Researcher: The target is a ketosteroid isomerase-like protein from Pseudomonadota, with this sequence: MTTLTMDVLNKIIDAFNAHDVDTLVDSFAEDGEFLLAAGPDIWGTRLKGKAAIREALTKRFATTPDIQWTEGKNWIIGDKALSEWRVTATQPNGDKLDLRGCDLWEFRGDKIVKKDTYYKQIVK

The starting design is a 64-residue minibinder: SVKSARPIFENYLKLYQRGKGLPLPLTEKELRDEGEEFIKLFAGYFSEDEMKKAIEEVIKELLQ

Backbone model:
Amino acid sequence: MTTLTMDVLNKIIDAFNAHDVDTLVDSFAEDGEFLLAAGPDIWGTRLKGKAAIREALTKRFATTPDIQWTEGKNWIIGDKALSEWRVTATQPNGDKLDLRGCDLWEFRGDKIVKKDTYYKQIVK
Amino acid sequence: SVKSARPIFENYLKLYQRGKGLPLPLTEKELRDEGEEFIKLFAGYFSEDEMKKAIEEVIKELLQ
């Protein structure tokens, strides 16, 4: 039985930076959820299942083709993980995204059951 | 606008090629089929007319 390891998590993070939608979707469990940092609810936007996740990732990478996560630091505790990173991108309107954020992960074996994303809020 | 939609369609095509493992260059049929999918996927971002024009411009450039 495959368990959550740093290699598993690093493969997923590498796929995010490569914009590898197929590998990313395959990394989620069939009932997996991706909670986006922004949305109408207290948890942001909830993407449930591989089809919704594929659609969202395709749109994200098509509209922000230079998006990258760098300066990453990760922790694993059993079937849960925490990632912190710096995300940079050029938004479709030309504005720059550059902030720190984190993910709280839950796994079942080596598949993502929940990826919960948070961004720092920049206030000027 | 058509100017804003063009680069997004180009990026979408790159993701499609990676995802399907298809060899380059794509055929005209493949390009037009993916244009139809792009219209569905990005309906909330651009009008259908903007997307159709952007798609035709990109396909024309790629097929020369």

How does it sit on the target?

Modeller: Every structure and binding outcome here comes from computation, not experiment. Two binder helices lie against a mostly helical patch of the target. From helix 1, Ile8 rests on the target's Ala62 and Thr63, Tyr12 on Thr58, and Leu15 on Thr58, Phe61 and Ala62. The binder's Asn11 touches Ala62 and the loop residue Pro65, and hydrogen-bonds to the Ala62 backbone.

From helix 2, Leu41, Phe42 and Tyr45 gather around the target's Lys59. Leu41 also meets the target's Glu55 and Thr58, while Tyr45 reaches Thr63.

Researcher: What does L15F do in helix 1?

Modeller: The candidate is predicted to bind far worse than the start, which remains our template, the design each edit is made on. Leucine fits against the target's Thr58, Phe61 and Ala62, but with phenylalanine the binder has no reliable placement. The rigid ring may be too bulky for that space.

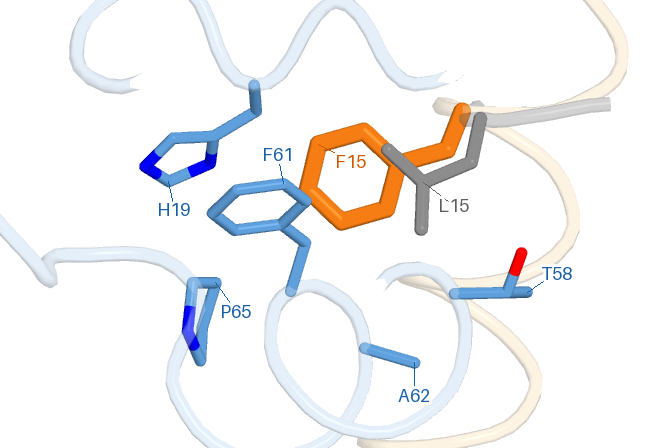
L15F beside target His19, Thr58, Phe61, Ala62 and Pro65, with the old side chain gray, the new one orange and target residues blue. Throughout, dashed lines are the polar contacts of just the one model drawn; only those that persist from model to model count as bonds in the text.

Researcher: And L41V, in helix 2?

Modeller: It comes out far behind in the prediction, so leucine stays. Leu41 lies across the target's Glu55, Thr58 and Lys59, and its backbone hydrogen-bonds to that lysine. The valine candidate yields no trustworthy complex. Valine is shorter and branches near the backbone, so it may both fall short of the target and suit the helix less well.

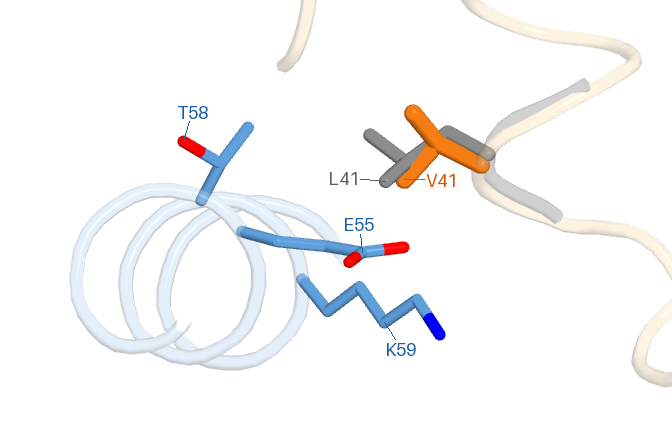
L41V with target Glu55, Thr58 and Lys59.

Researcher: How does G44D fare, a turn along the same helix?

Modeller: This edit is predicted to be beneficial, and the candidate becomes the template. Glycine has no lasting contact with the target, whereas aspartate forms a salt bridge with its Lys59. The likely gain is a negative partner for a positive side chain that the binder already surrounds.

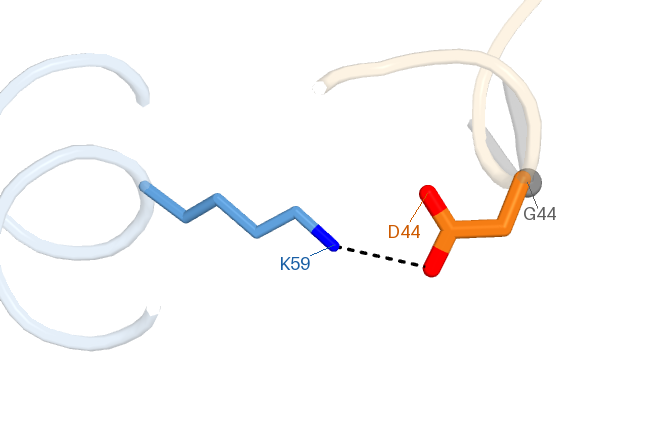
G44D with target Lys59.

Researcher: What about N11E, in helix 1?

Modeller: That candidate is less likely to bind, by the model, and is set aside. Glutamate still touches the target's Ala62 and Pro65, but the hydrogen bond to the Ala62 backbone disappears. Asparagine's amide can donate a hydrogen to a backbone carbonyl and a charged carboxylate cannot, which plausibly explains the loss.

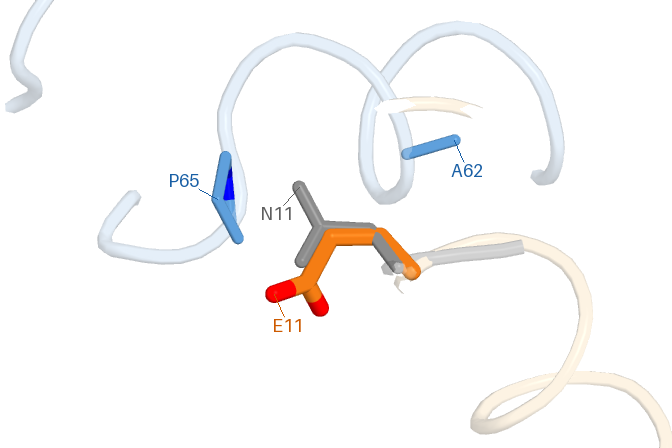
N11E with target Ala62 and Pro65.

Researcher: What happens with F42I, in helix 2?

Modeller: It is predicted to destabilize the complex severely, so the template keeps Phe42. The ring lies against the target's Lys59, and with isoleucine no convincing bound arrangement emerges. Both residues are hydrophobic, which suggests that shape matters too. A broad, flat ring is a good surface for lysine's long hydrocarbon stem.

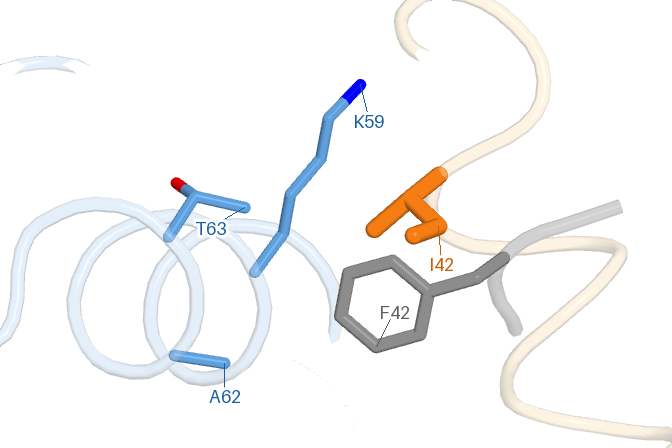
F42I with target Lys59, Ala62 and Thr63.

Researcher: Suppose the new aspartate becomes aromatic, with D44F?

Modeller: The prediction puts that far behind, and Asp44 is retained. Phenylalanine cannot make the salt bridge to the target's Lys59, and the binder's position becomes uncertain. The starting design sits on the target without that bridge, so the bulky ring probably adds a problem of its own.

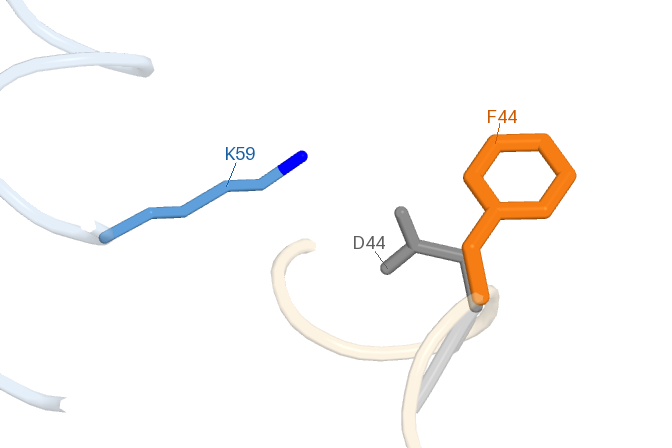
D44F with target Lys59.

Researcher: Back in helix 1, how does L15Y compare?

Modeller: It is predicted to be strongly deleterious, leaving the template unchanged. Leucine's fit around the target's Phe61 and Ala62 gives way to a complex the model cannot settle. Tyrosine and phenylalanine fare alike here, consistent with a site that accommodates a branched aliphatic side chain better than a ring.

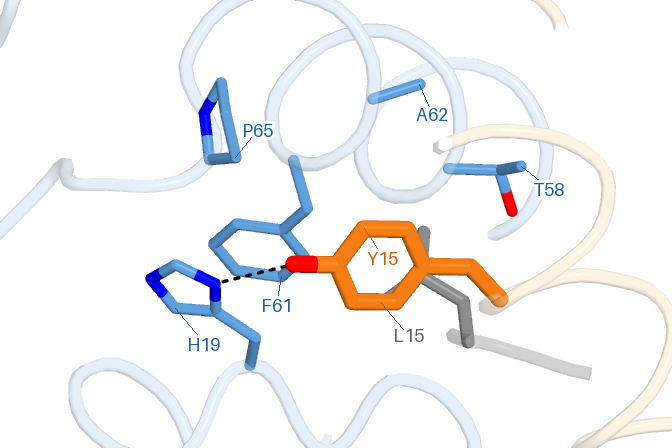
L15Y with target His19, Thr58, Phe61, Ala62 and Pro65.

Researcher: What does the model make of L41A?

Modeller: Predicted binding is much worse, and the edit is dropped. Alanine leaves just a methyl group where leucine spans the target's Glu55, Thr58 and Lys59, and no dependable placement results. Alanine favors helices, so the simplest explanation covering both it and valine is the loss of leucine's reach.

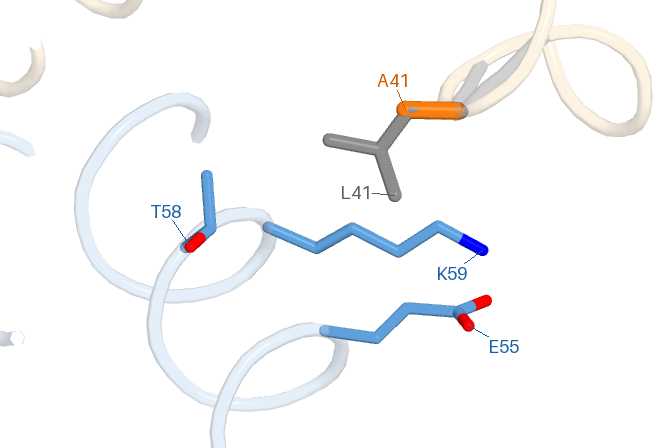
L41A laid onto the template's pose, with target Glu55, Thr58 and Lys59.

Researcher: And Y12N, in helix 1?

Modeller: By the model, this candidate is far less likely to bind, so Tyr12 stays. Tyrosine leans on the target's Thr58, while the asparagine candidate has no clear position on the target. A short polar amide presumably cannot replace the surface that the ring provides.

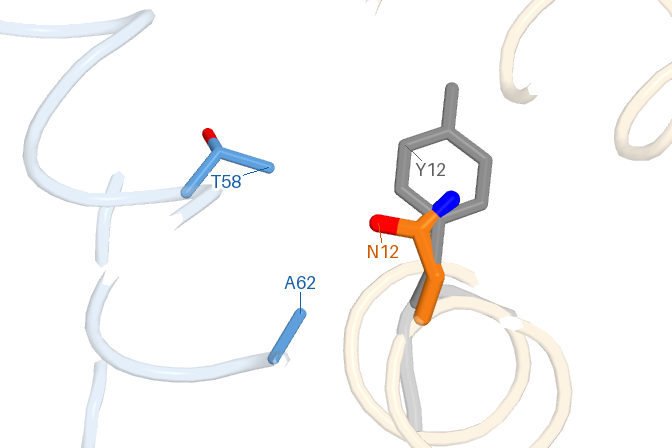
Y12N with target Thr58 and Ala62.

Researcher: Farther along that helix, what does G19S do?

Modeller: It is predicted to stabilize the complex, and it joins G44D in the template. Glycine only grazes the target's Asp22, whereas serine hydrogen-bonds to it. A small hydroxyl suits a nearby carboxylate. The binder's Tyr45 loses its contact with the target's Thr63, but the gain apparently outweighs that.

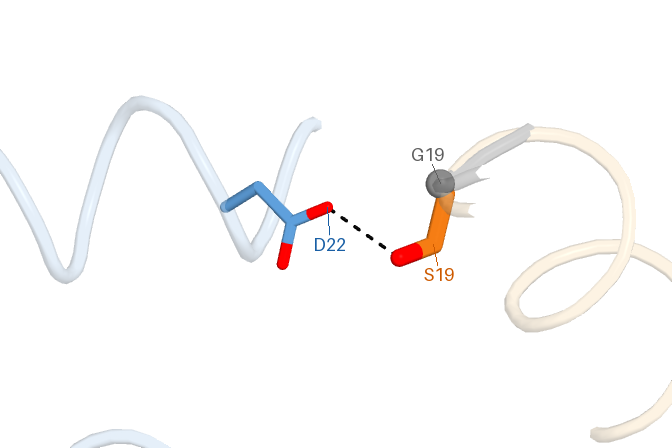
G19S with target Asp22.

Researcher: How about E34A, in helix 2?

Modeller: This candidate comes out ahead in the prediction and is the new template. Neither glutamate nor alanine keeps any contact with the target, so the contacts do not explain the result. Alanine might steady the helix, or removing a negative charge might help at a distance, but both ideas are conjecture.

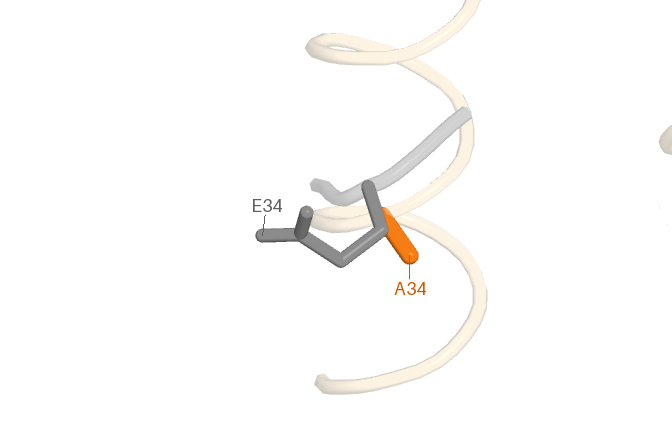
E34A, with no target residue close enough to be drawn.

Researcher: What follows from S19R?

Modeller: It is predicted to bind worse, so serine is kept. The hydrogen bond to the target's Asp22 is lost. Arginine could in principle pair with that aspartate, but it ends up near the target's Arg54, where the positive charges probably repel. The binder's Leu15 regains a contact with the target's Thr58 that the template has lost, which does not make up the difference.

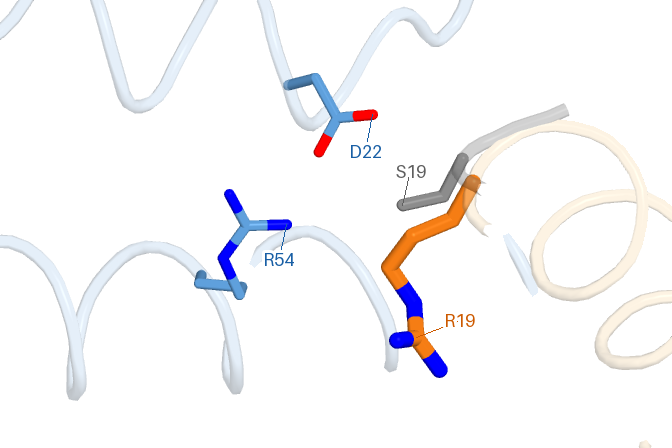
S19R with target Asp22 and Arg54.

Researcher: How does N11E behave on the current template?

Modeller: Again it is predicted to be deleterious, and Asn11 remains. Glutamate stays against the target's Ala62 and Pro65 without the backbone hydrogen bond. Elsewhere, the binder's Val2 picks up the target's Pro92, and Tyr45 returns to the target's Thr63. A loss on both templates strengthens the inference that the hydrogen bond matters.

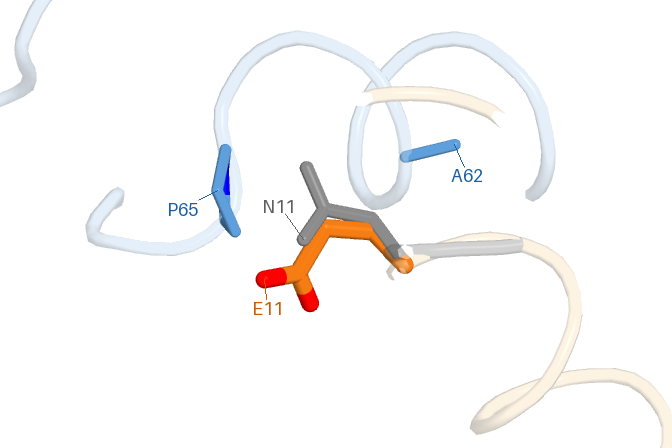
N11E on the current template, with target Ala62 and Pro65.

Researcher: What is the outcome for F42Q?

Modeller: The edit is predicted to destabilize the complex greatly and is not carried forward. Without the ring against the target's Lys59, the model finds no secure way to seat the binder. Glutamine is fairly long, but its flexible chain and polar tip seem a poor substitute for an aromatic face.

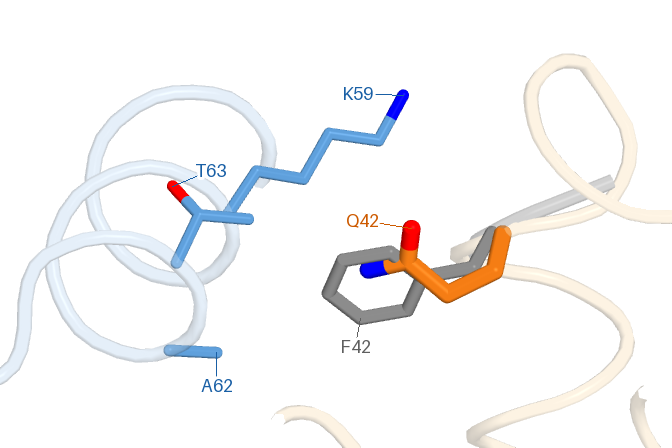
F42Q laid onto the template's pose, with target Lys59, Ala62 and Thr63.

Researcher: And I8M, early in helix 1?

Modeller: It comes out behind in the prediction, so the template keeps Ile8. Both side chains rest on the target's Ala62 and Thr63, so the contacts offer no explanation. One possibility is that the more flexible methionine pays a higher price for being held in place.

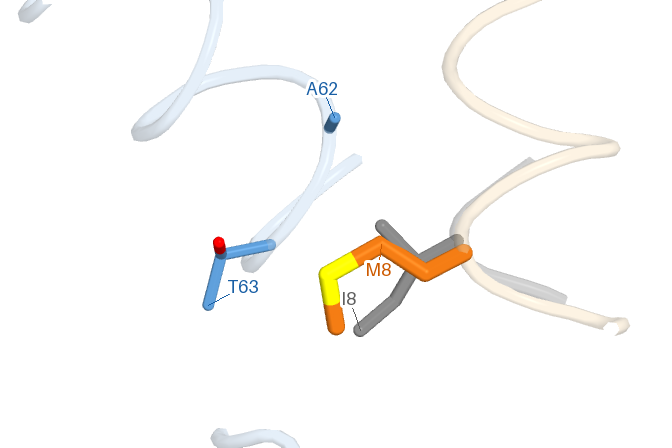
I8M with target Ala62 and Thr63.

Researcher: What about F42G?

Modeller: That candidate is predicted to bind far worse, and Phe42 stays. Glycine has no side chain to lay against the target's Lys59, and the complex is left poorly defined. It may also loosen helix 2, but isoleucine and glutamine suffer heavily too, so the missing ring is the likelier common cause.

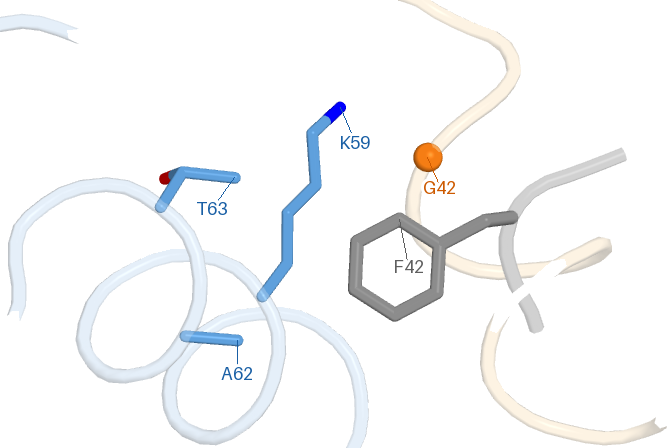
F42G with target Lys59, Ala62 and Thr63.

Researcher: How does Y12S turn out?

Modeller: It is less likely to bind, by the model, and is not adopted. Tyrosine's contact with the target's Thr58 is gone, and serine merely brushes Ala62, while the binder's Phe42 gains a contact with the target's Thr63. Losing the ring plausibly hurts both this candidate and Y12N. Serine is smaller than asparagine yet costs less, though on a different template, so size alone does not account for the difference.

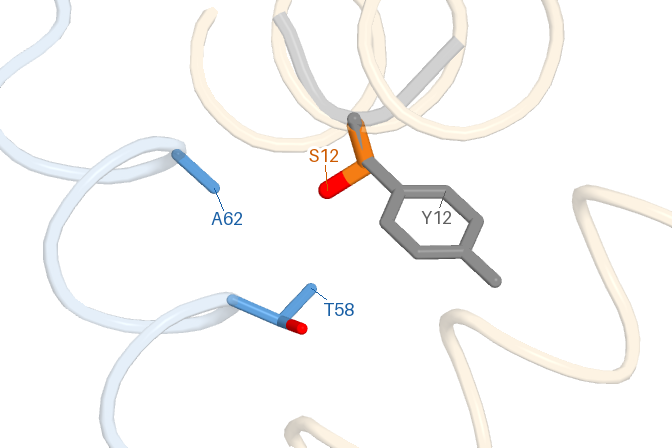
Y12S with target Thr58 and Ala62.

Researcher: Which design is best overall?

Modeller: The template carrying G19S, E34A and G44D. It is predicted to bind far better than the start, and its interface is modelled with confidence. Its sequence is: SVKSARPIFENYLKLYQRSKGLPLPLTEKELRDAGEEFIKLFADYFSEDEMKKAIEEVIKELLQ

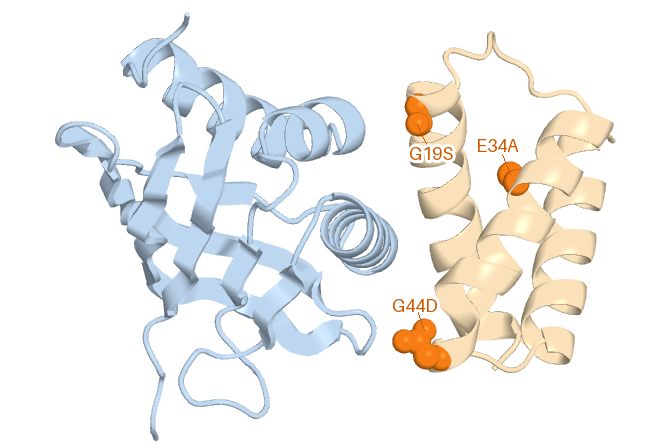
The whole final complex, with the target pale blue, the binder pale orange and the side chains from G19S, E34A and G44D as orange spheres.

Researcher: What does this target want from a binder?

Modeller: The predictions favor closely fitted hydrophobic side chains over the target helix that carries Glu55 through Thr63. On binder helix 1, that means isoleucine at 8, tyrosine at 12 and leucine at 15. On helix 2, it means leucine at 41 and phenylalanine at 42. Tyr45 also lies against the target's Lys59, though no candidate tests it.

Around that core, they favor short polar side chains with matching partners: Asn11 for the backbone of the target's Ala62, Ser19 for its Asp22, and Asp44 for its Lys59. Away from the interface, alanine is preferred to glutamate at binder position 34, for unclear reasons.

The largest predicted penalties come from aromatic rings at binder positions 15 or 44, shorter side chains at 41, loss of the ring at 42, and asparagine at 12. The predictions also count against methionine at 8, glutamate at 11, serine at 12, and arginine at 19, which brings a positive charge close to the target's Arg54.